The target was a plasmid stabilisation system protein from Pseudomonadota.

Target sequence: MPQIIYTQRITEDFQRLQGFLNETAPHKTAEAMQAIFDKIDMLLTLPKIGRAVPNDTLPNLRQLTIKWGKYGYVALYSYDEAEDLIVMETIRHARELEPEFLRSRNQDEN

Starting nanobody, numbered sequentially along its chain: QVQLQESGGGLVQAGGSLRLSCAASGSKGSFGIMGWYRQAPGKQREFVAISTRSSTFYAGSVKGRFTISRDNAKNTVYLQMNSLEPEDTAVYYCNVIYKDKFYWGQGTQVTVSA

This is the structural model for those sequences.
Amino acid sequence: MPQIIYTQRITEDFQRLQGFLNETAPHKTAEAMQAIFDKIDMLLTLPKIGRAVPNDTLPNLRQLTIKWGKYGYVALYSYDEAEDLIVMETIRHARELEPEFLRSRNQDEN
Amino acid sequence: QVQLQESGGGLVQAGGSLRLSCAASGSKGSFGIMGWYRQAPGKQREFVAISTRSSTFYAGSVKGRFTISRDNAKNTVYLQMNSLEPEDTAVYYCNVIYKDKFYWGQGTQVTVSA
Repeated sequence: MPQIIYTQRITEDFQRLQGFLNETAPHKTAEAMQAIFDKIDMLLTLPKIGRAVPNDTLPNLRQLTIKWGKYGYVALYSYDEAEDLIVMETIRHARELEPEFLRSRNQDEN
Repeated sequence: QVQLQESGGGLVQAGGSLRLSCAASGSKGSFGIMGWYRQAPGKQREFVAISTRSSTFYAGSVKGRFTISRDNAKNTVYLQMNSLEPEDTAVYYCNVIYKDKFYWGQGTQVTVSA
């Protein structure tokens, strides 16, 4: 089974998403978190279930869609087959903008 | 009904260690998502560490210093806290997510003196 590790970015994303739900729909926060982690748990047996996402900076990037509510969440992860390693890179609500590092920093510039 | 009982808090000097425990009951099996949150005076409650059936993850401020672990046979989750800093002073809450609801313990105070 692959090892799953989390970046600092996705931990900050979790804090932001949980904070938003706690302010706007507090009774739904647990349900959303459950849906997110249940979907991430599927990567232990189906590490390639996410759609491949071309990216010059982050090879092997994949997109995992988490169904919840009307729009759900989108998580990005990489899967290194040689190391059997999954890195959870970021998560957002589907209505949020994509992270800037995917849009404005696809090149090898800083 | 789900019930959580925390233990292990206390006063410790900076650089020291504490181990928190939380026994959970009231489900027919092991809990899938267990974790630790904390709330410092005047701040919002923040996650510290979460253990799922598949993995663990940590808030950046504690990564490398804290370790979450669990004993599924006892429905118990632990937080080993090493290299404690005064900024870690907070009430620490055990948490489970069960059937789409949060369940919380009463909290245990951790105080780290300079």

All structures and outcomes described here were predicted by computation, and none was measured in an experiment.

The first variant, I33L, ranked far worse than the starting design, which served as the initial reference. Ile33, in the binder's CDR1, had rested against target Gln34 and Phe37, but with leucine the complex could not be modelled reliably. Since the two side chains are equal in size, shape probably mattered here.

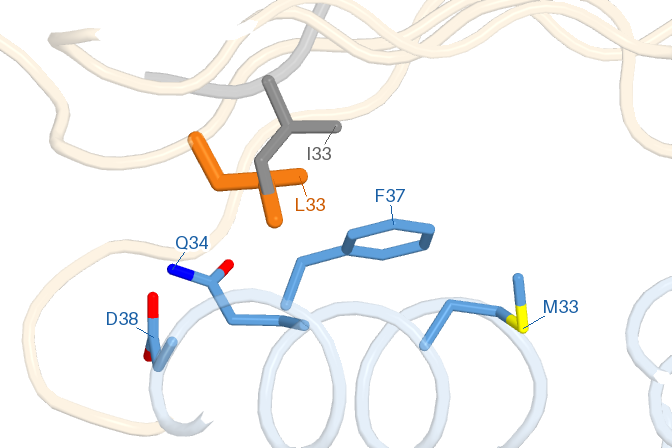
Close-up of I33L, with the old side chain in gray, the new one in orange, and target Met33, Gln34, Phe37 and Asp38 in blue. In every panel, a dashed line is a polar contact in that particular model; the discussion ignores those that don't recur across predictions.

I50N, in CDR2, made the nanobody much less likely to bind, by the model. Ile50 had lain against target Phe37, and the variant had no dependable binding position. A polar amide was presumably a poor partner for that aromatic ring.

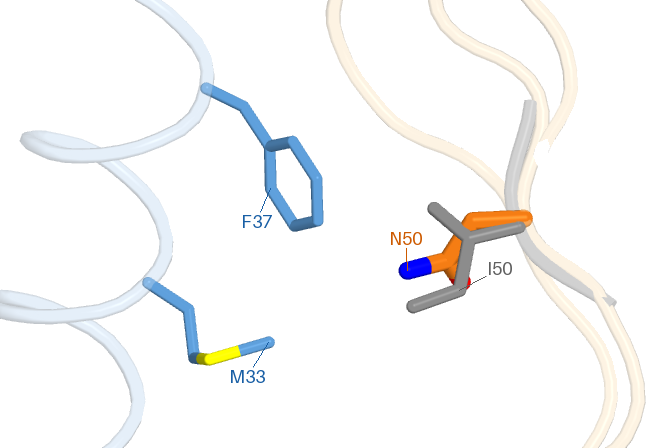
I50N laid onto the earlier design's pose, beside target Met33 and Phe37.

With S54G, the modelled interface improved, and this variant became the reference. Ser54 in CDR2 had hydrogen-bonded to target Asp41 and contacted target Leu44, whereas glycine only grazed them. In exchange, the backbone of binder Arg53 bonded to Asp41 and binder Ser55 met target Tyr6, although binder Asp100 came near the like charge of target Glu31. Removing the side chain may have let the loop settle more closely.

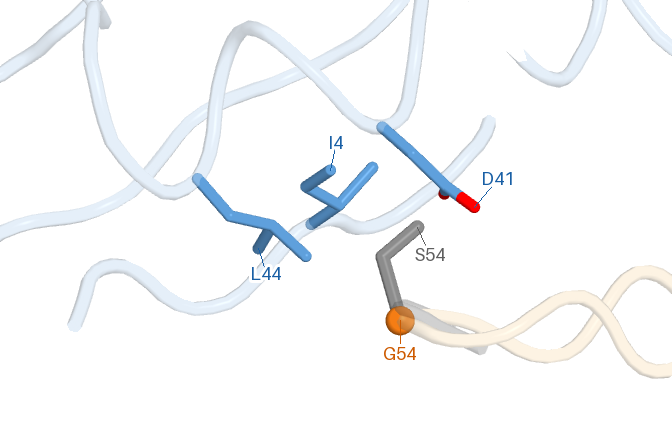
S54G with target Ile4, Asp41 and Leu44.

G54A was predicted to diminish binding. The added methyl group reached target Asp41 and Leu44, but binder Arg53 lost its backbone bond to Asp41, and binder Ser55 lost contact with target Ile4. The local gain apparently cost the neighbours more than it was worth.

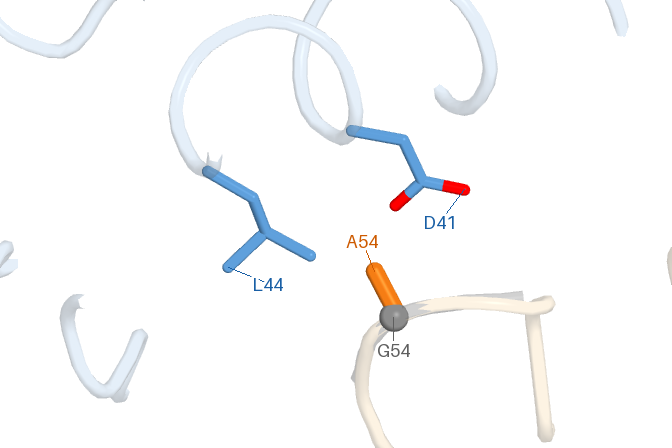
G54A beside target Asp41 and Leu44.

G32R ranked about level with the reference and was not kept. Gly32 in CDR1 had made no consistent contact, while arginine formed a salt bridge with target Asp38, and binder Asp100 gained a hydrogen bond to target Gln34. The cost of stripping water from these polar groups may have offset their pairing.

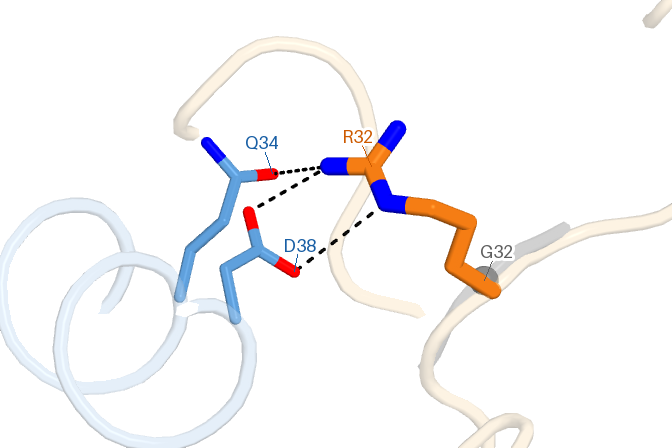
G32R near target Gln34 and Asp38.

The G54N variant was expected to be a much weaker binder. Asparagine leaned on target Leu44, but binder Thr52 and Arg53 both lost their hydrogen bonds to target Asp41, and binder Ser55 parted from target Ile4. As with alanine, a side chain here seemed to disturb the surrounding loop.

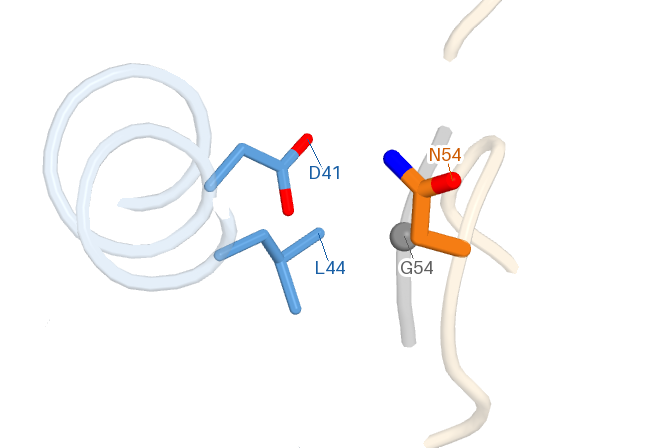
G54N with target Asp41 and Leu44.

F57Y, in CDR2, ranked far worse. Phe57 had sat among target Tyr6, Thr11, Phe14 and Phe37, and with tyrosine the nanobody's placement became uncertain. This largely nonpolar patch may have had neither room nor a partner for the extra hydroxyl.

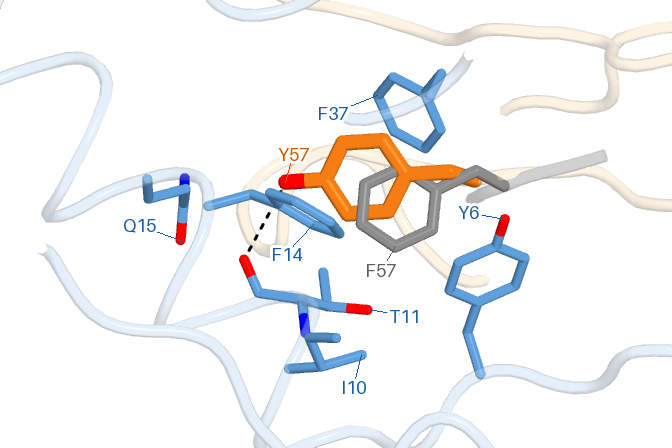
F57Y among target Tyr6, Ile10, Thr11, Phe14, Gln15 and Phe37.

K99R, in CDR3, left predicted binding essentially unchanged, and lysine stayed. Both side chains were positively charged and merely brushed target Gln34, so there was probably little to gain or lose.

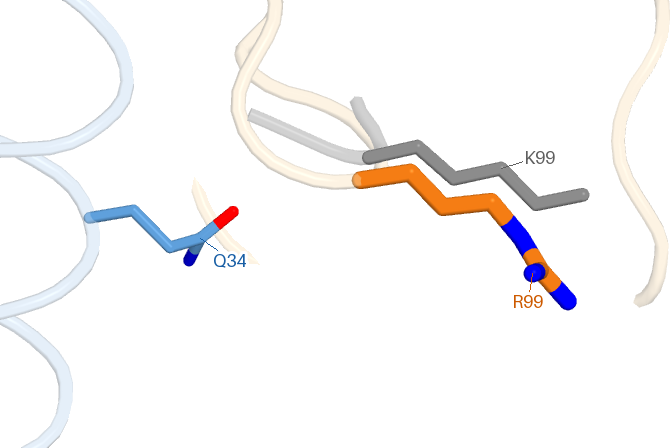
K99R beside target Gln34.

With D100F, the nanobody was about as likely to bind as the reference, by the model. Asp100 in CDR3 had contacted target Glu31 despite their shared negative charge. Phenylalanine removed that pairing, lay against target Glu31 and Gln34, and made a backbone hydrogen bond to the latter. These seemingly favorable contacts did not explain the flat result, and the substitution was not retained.

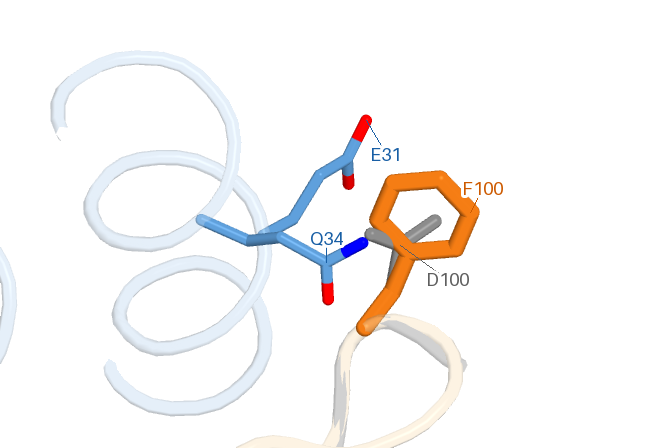
D100F with target Glu31 and Gln34.

R53S was predicted to diminish binding sharply. Arg53 in CDR2 had bonded to target Asp41 through its backbone, and the variant gave no trustworthy complex. Serine has the same backbone groups, so that contact alone did not account for the loss.

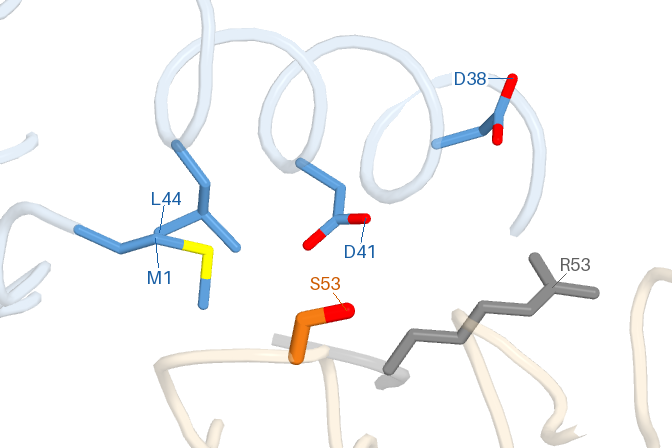
R53S near target Met1, Asp38, Asp41 and Leu44.

F57L was predicted to boost binding, and it joined S54G in the reference. Leucine kept the contacts with target Tyr6, Phe14 and Phe37. It no longer lay against target Thr11, which instead gained a hydrogen bond with the backbone of binder Tyr58. Taken with F57Y, this suggested that the patch suited a compact hydrophobic side chain, perhaps because the adjacent backbone could then approach.

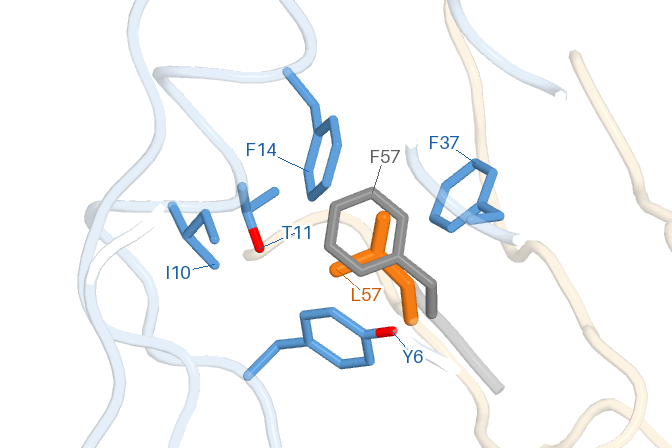
F57L among target Tyr6, Ile10, Thr11, Phe14 and Phe37.

Y58R, in CDR2, made no appreciable difference to the ranking and was set aside. Arginine only skimmed target Thr11, without the backbone bond that Tyr58 had made. That bond was therefore unlikely to be the whole reason for the benefit of F57L.

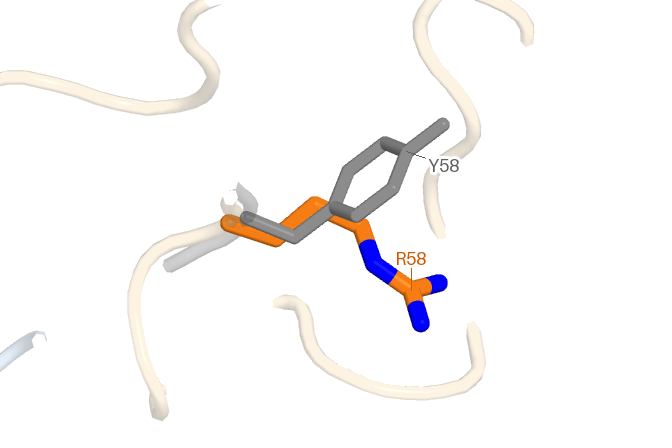
Y58R, with no target residue near enough to be drawn.

The modelled interface deteriorated severely with T52R. Thr52 in CDR2 had touched target Phe37 and hydrogen-bonded to target Asp41. Arginine formed salt bridges with target Asp38 and Asp41, but gave up Phe37, while binder Ser55 lost its hold on target Ile4 and Tyr6. Complementary charge apparently could not repay the disruption caused by so long a side chain.

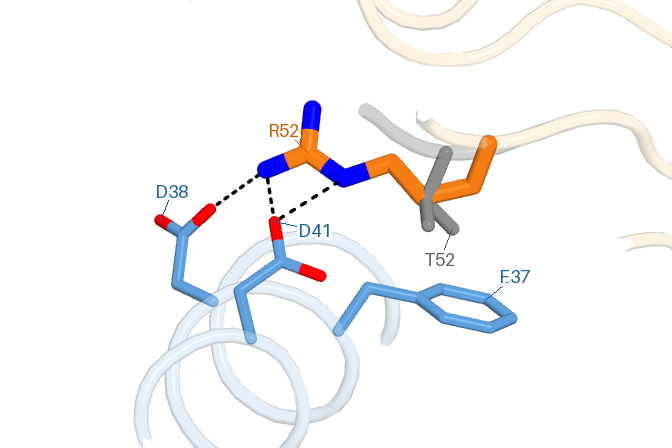
T52R with target Phe37, Asp38 and Asp41.

F102K yielded a variant expected to be a far weaker binder. Phe102 in CDR3 had covered target Thr29 and Ala30, and with lysine the model found no convincing arrangement of the two proteins. These small helical residues probably suited a broad nonpolar ring better than a flexible, charged chain.

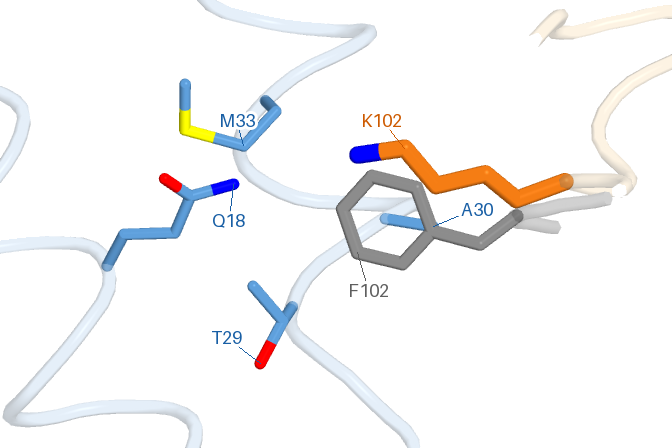
F102K laid onto the earlier design's pose, near target Gln18, Thr29, Ala30 and Met33.

G54I ranked worse than the reference. Isoleucine made fuller contact than glycine with target Asp41 and Leu44, but hydrogen bonds were lost from binder Thr52 to Asp41 and from binder Tyr58 to target Thr11. Again, filling this space seemed to compromise the fit elsewhere.

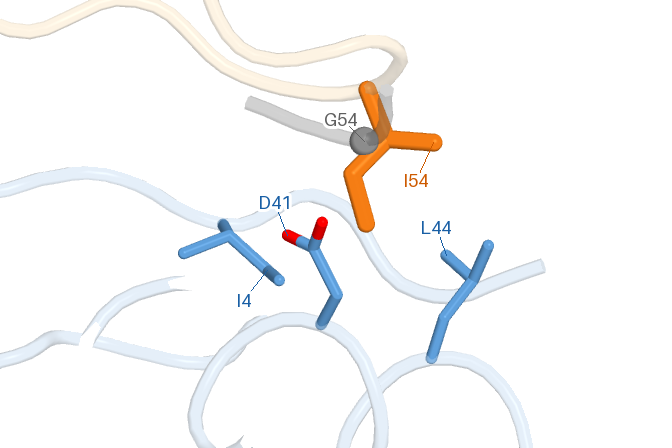
G54I beside target Ile4, Asp41 and Leu44.

T56I made the nanobody more likely to bind, by the model, and was carried forward with S54G and F57L. Threonine and isoleucine at this CDR2 position both had only marginal contact with target Tyr6, but binder Phe47, in the framework, now reached target Phe14. The benefit may have been indirect, since the contacts of position 56 itself did not explain it.

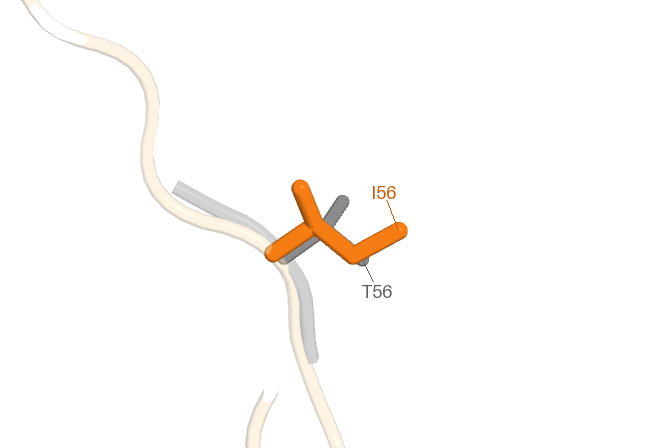
T56I, with no target residue within drawing range.

With S55F, the modelled interface deteriorated greatly. Ser55 in CDR2 had nestled against target Ile4 and Tyr6 and hydrogen-bonded to the latter. Phenylalanine instead met target Phe37 and Ile40, and binder Phe47 lost target Phe14. The new hydrophobic contacts seemed a poor replacement for the fit of a small polar residue.

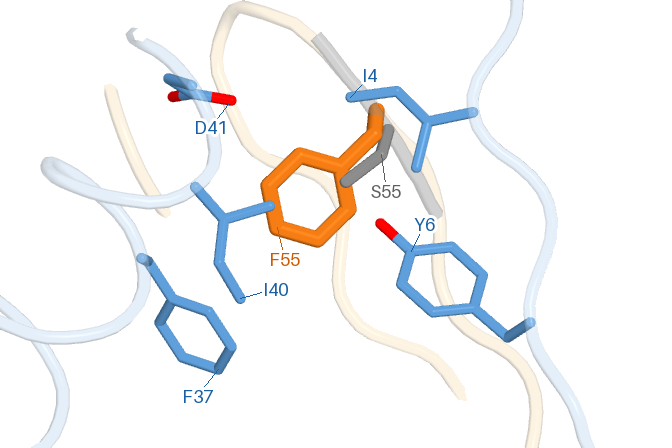
S55F among target Ile4, Tyr6, Phe37, Ile40 and Asp41.

G54R ranked far worse. Where glycine had lightly touched target Ile4, Asp41 and Leu44, arginine rested against Leu44. Binder Phe47 gained a backbone hydrogen bond to target Gln15, but binder Arg53 lost its own to Asp41. Every side chain tried at position 54 thus left binder Thr52, Arg53 or both without a bond to Asp41, a plausible reason for the advantage of glycine.

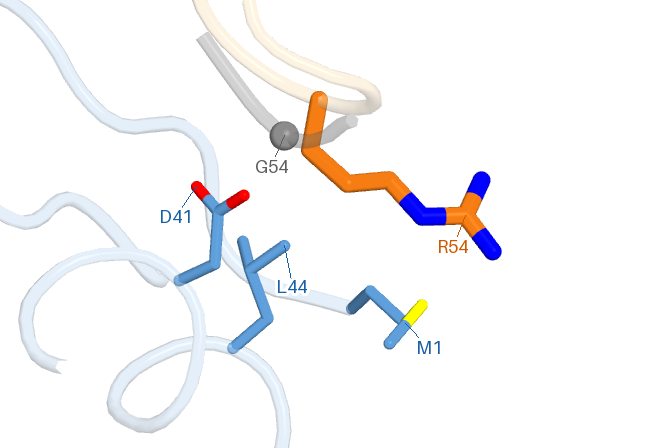
G54R near target Met1, Asp41 and Leu44.

The best design overall was S54G/T56I/F57L, which ranked far better than the starting nanobody and had a confidently predicted interface.

Final sequence: QVQLQESGGGLVQAGGSLRLSCAASGSKGSFGIMGWYRQAPGKQREFVAISTRGSILYAGSVKGRFTISRDNAKNTVYLQMNSLEPEDTAVYYCNVIYKDKFYWGQGTQVTVSA

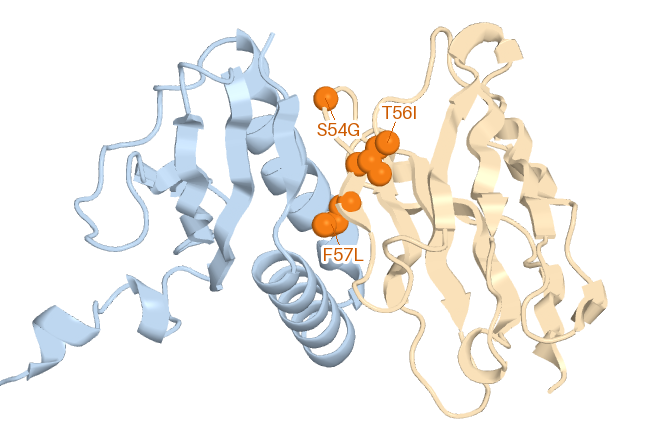
The whole final complex, with the target in pale blue, the binder in pale orange and the S54G/T56I/F57L substitutions as orange spheres.

Against this target, the predictions favored closely fitted hydrophobic side chains around Phe37 and Phe14. Binder Ile33, Ile50 and Leu57 all met target Phe37, with Leu57 also reaching target Tyr6, Phe14 and, in the final model, Thr11. Binder Phe102 covered target Thr29 and Ala30, and isoleucine was preferred to threonine at binder position 56. Other contacts, untested by substitution, included binder Phe47 with target Thr11, Phe14 and Gln15, binder Ile97 with target Gln34, and hydrogen bonds from binder Tyr37, Gln44 and Lys63 to target Gln18, Glu23 and the Tyr6 backbone, respectively.

Within CDR2, the predictions favored Thr52 and the backbone of Arg53 bonded to target Asp41, glycine at position 54, and a small Ser55 bonded to target Tyr6. They disfavored bulk at binder positions 52, 54 and 55, added polarity at 50, 57 and 102, leucine at 33 and serine at 53. New salt bridges to the target's acidic helix brought no predicted gain, and the better designs were those that preserved both the nonpolar contacts and the loop's hydrogen bonds.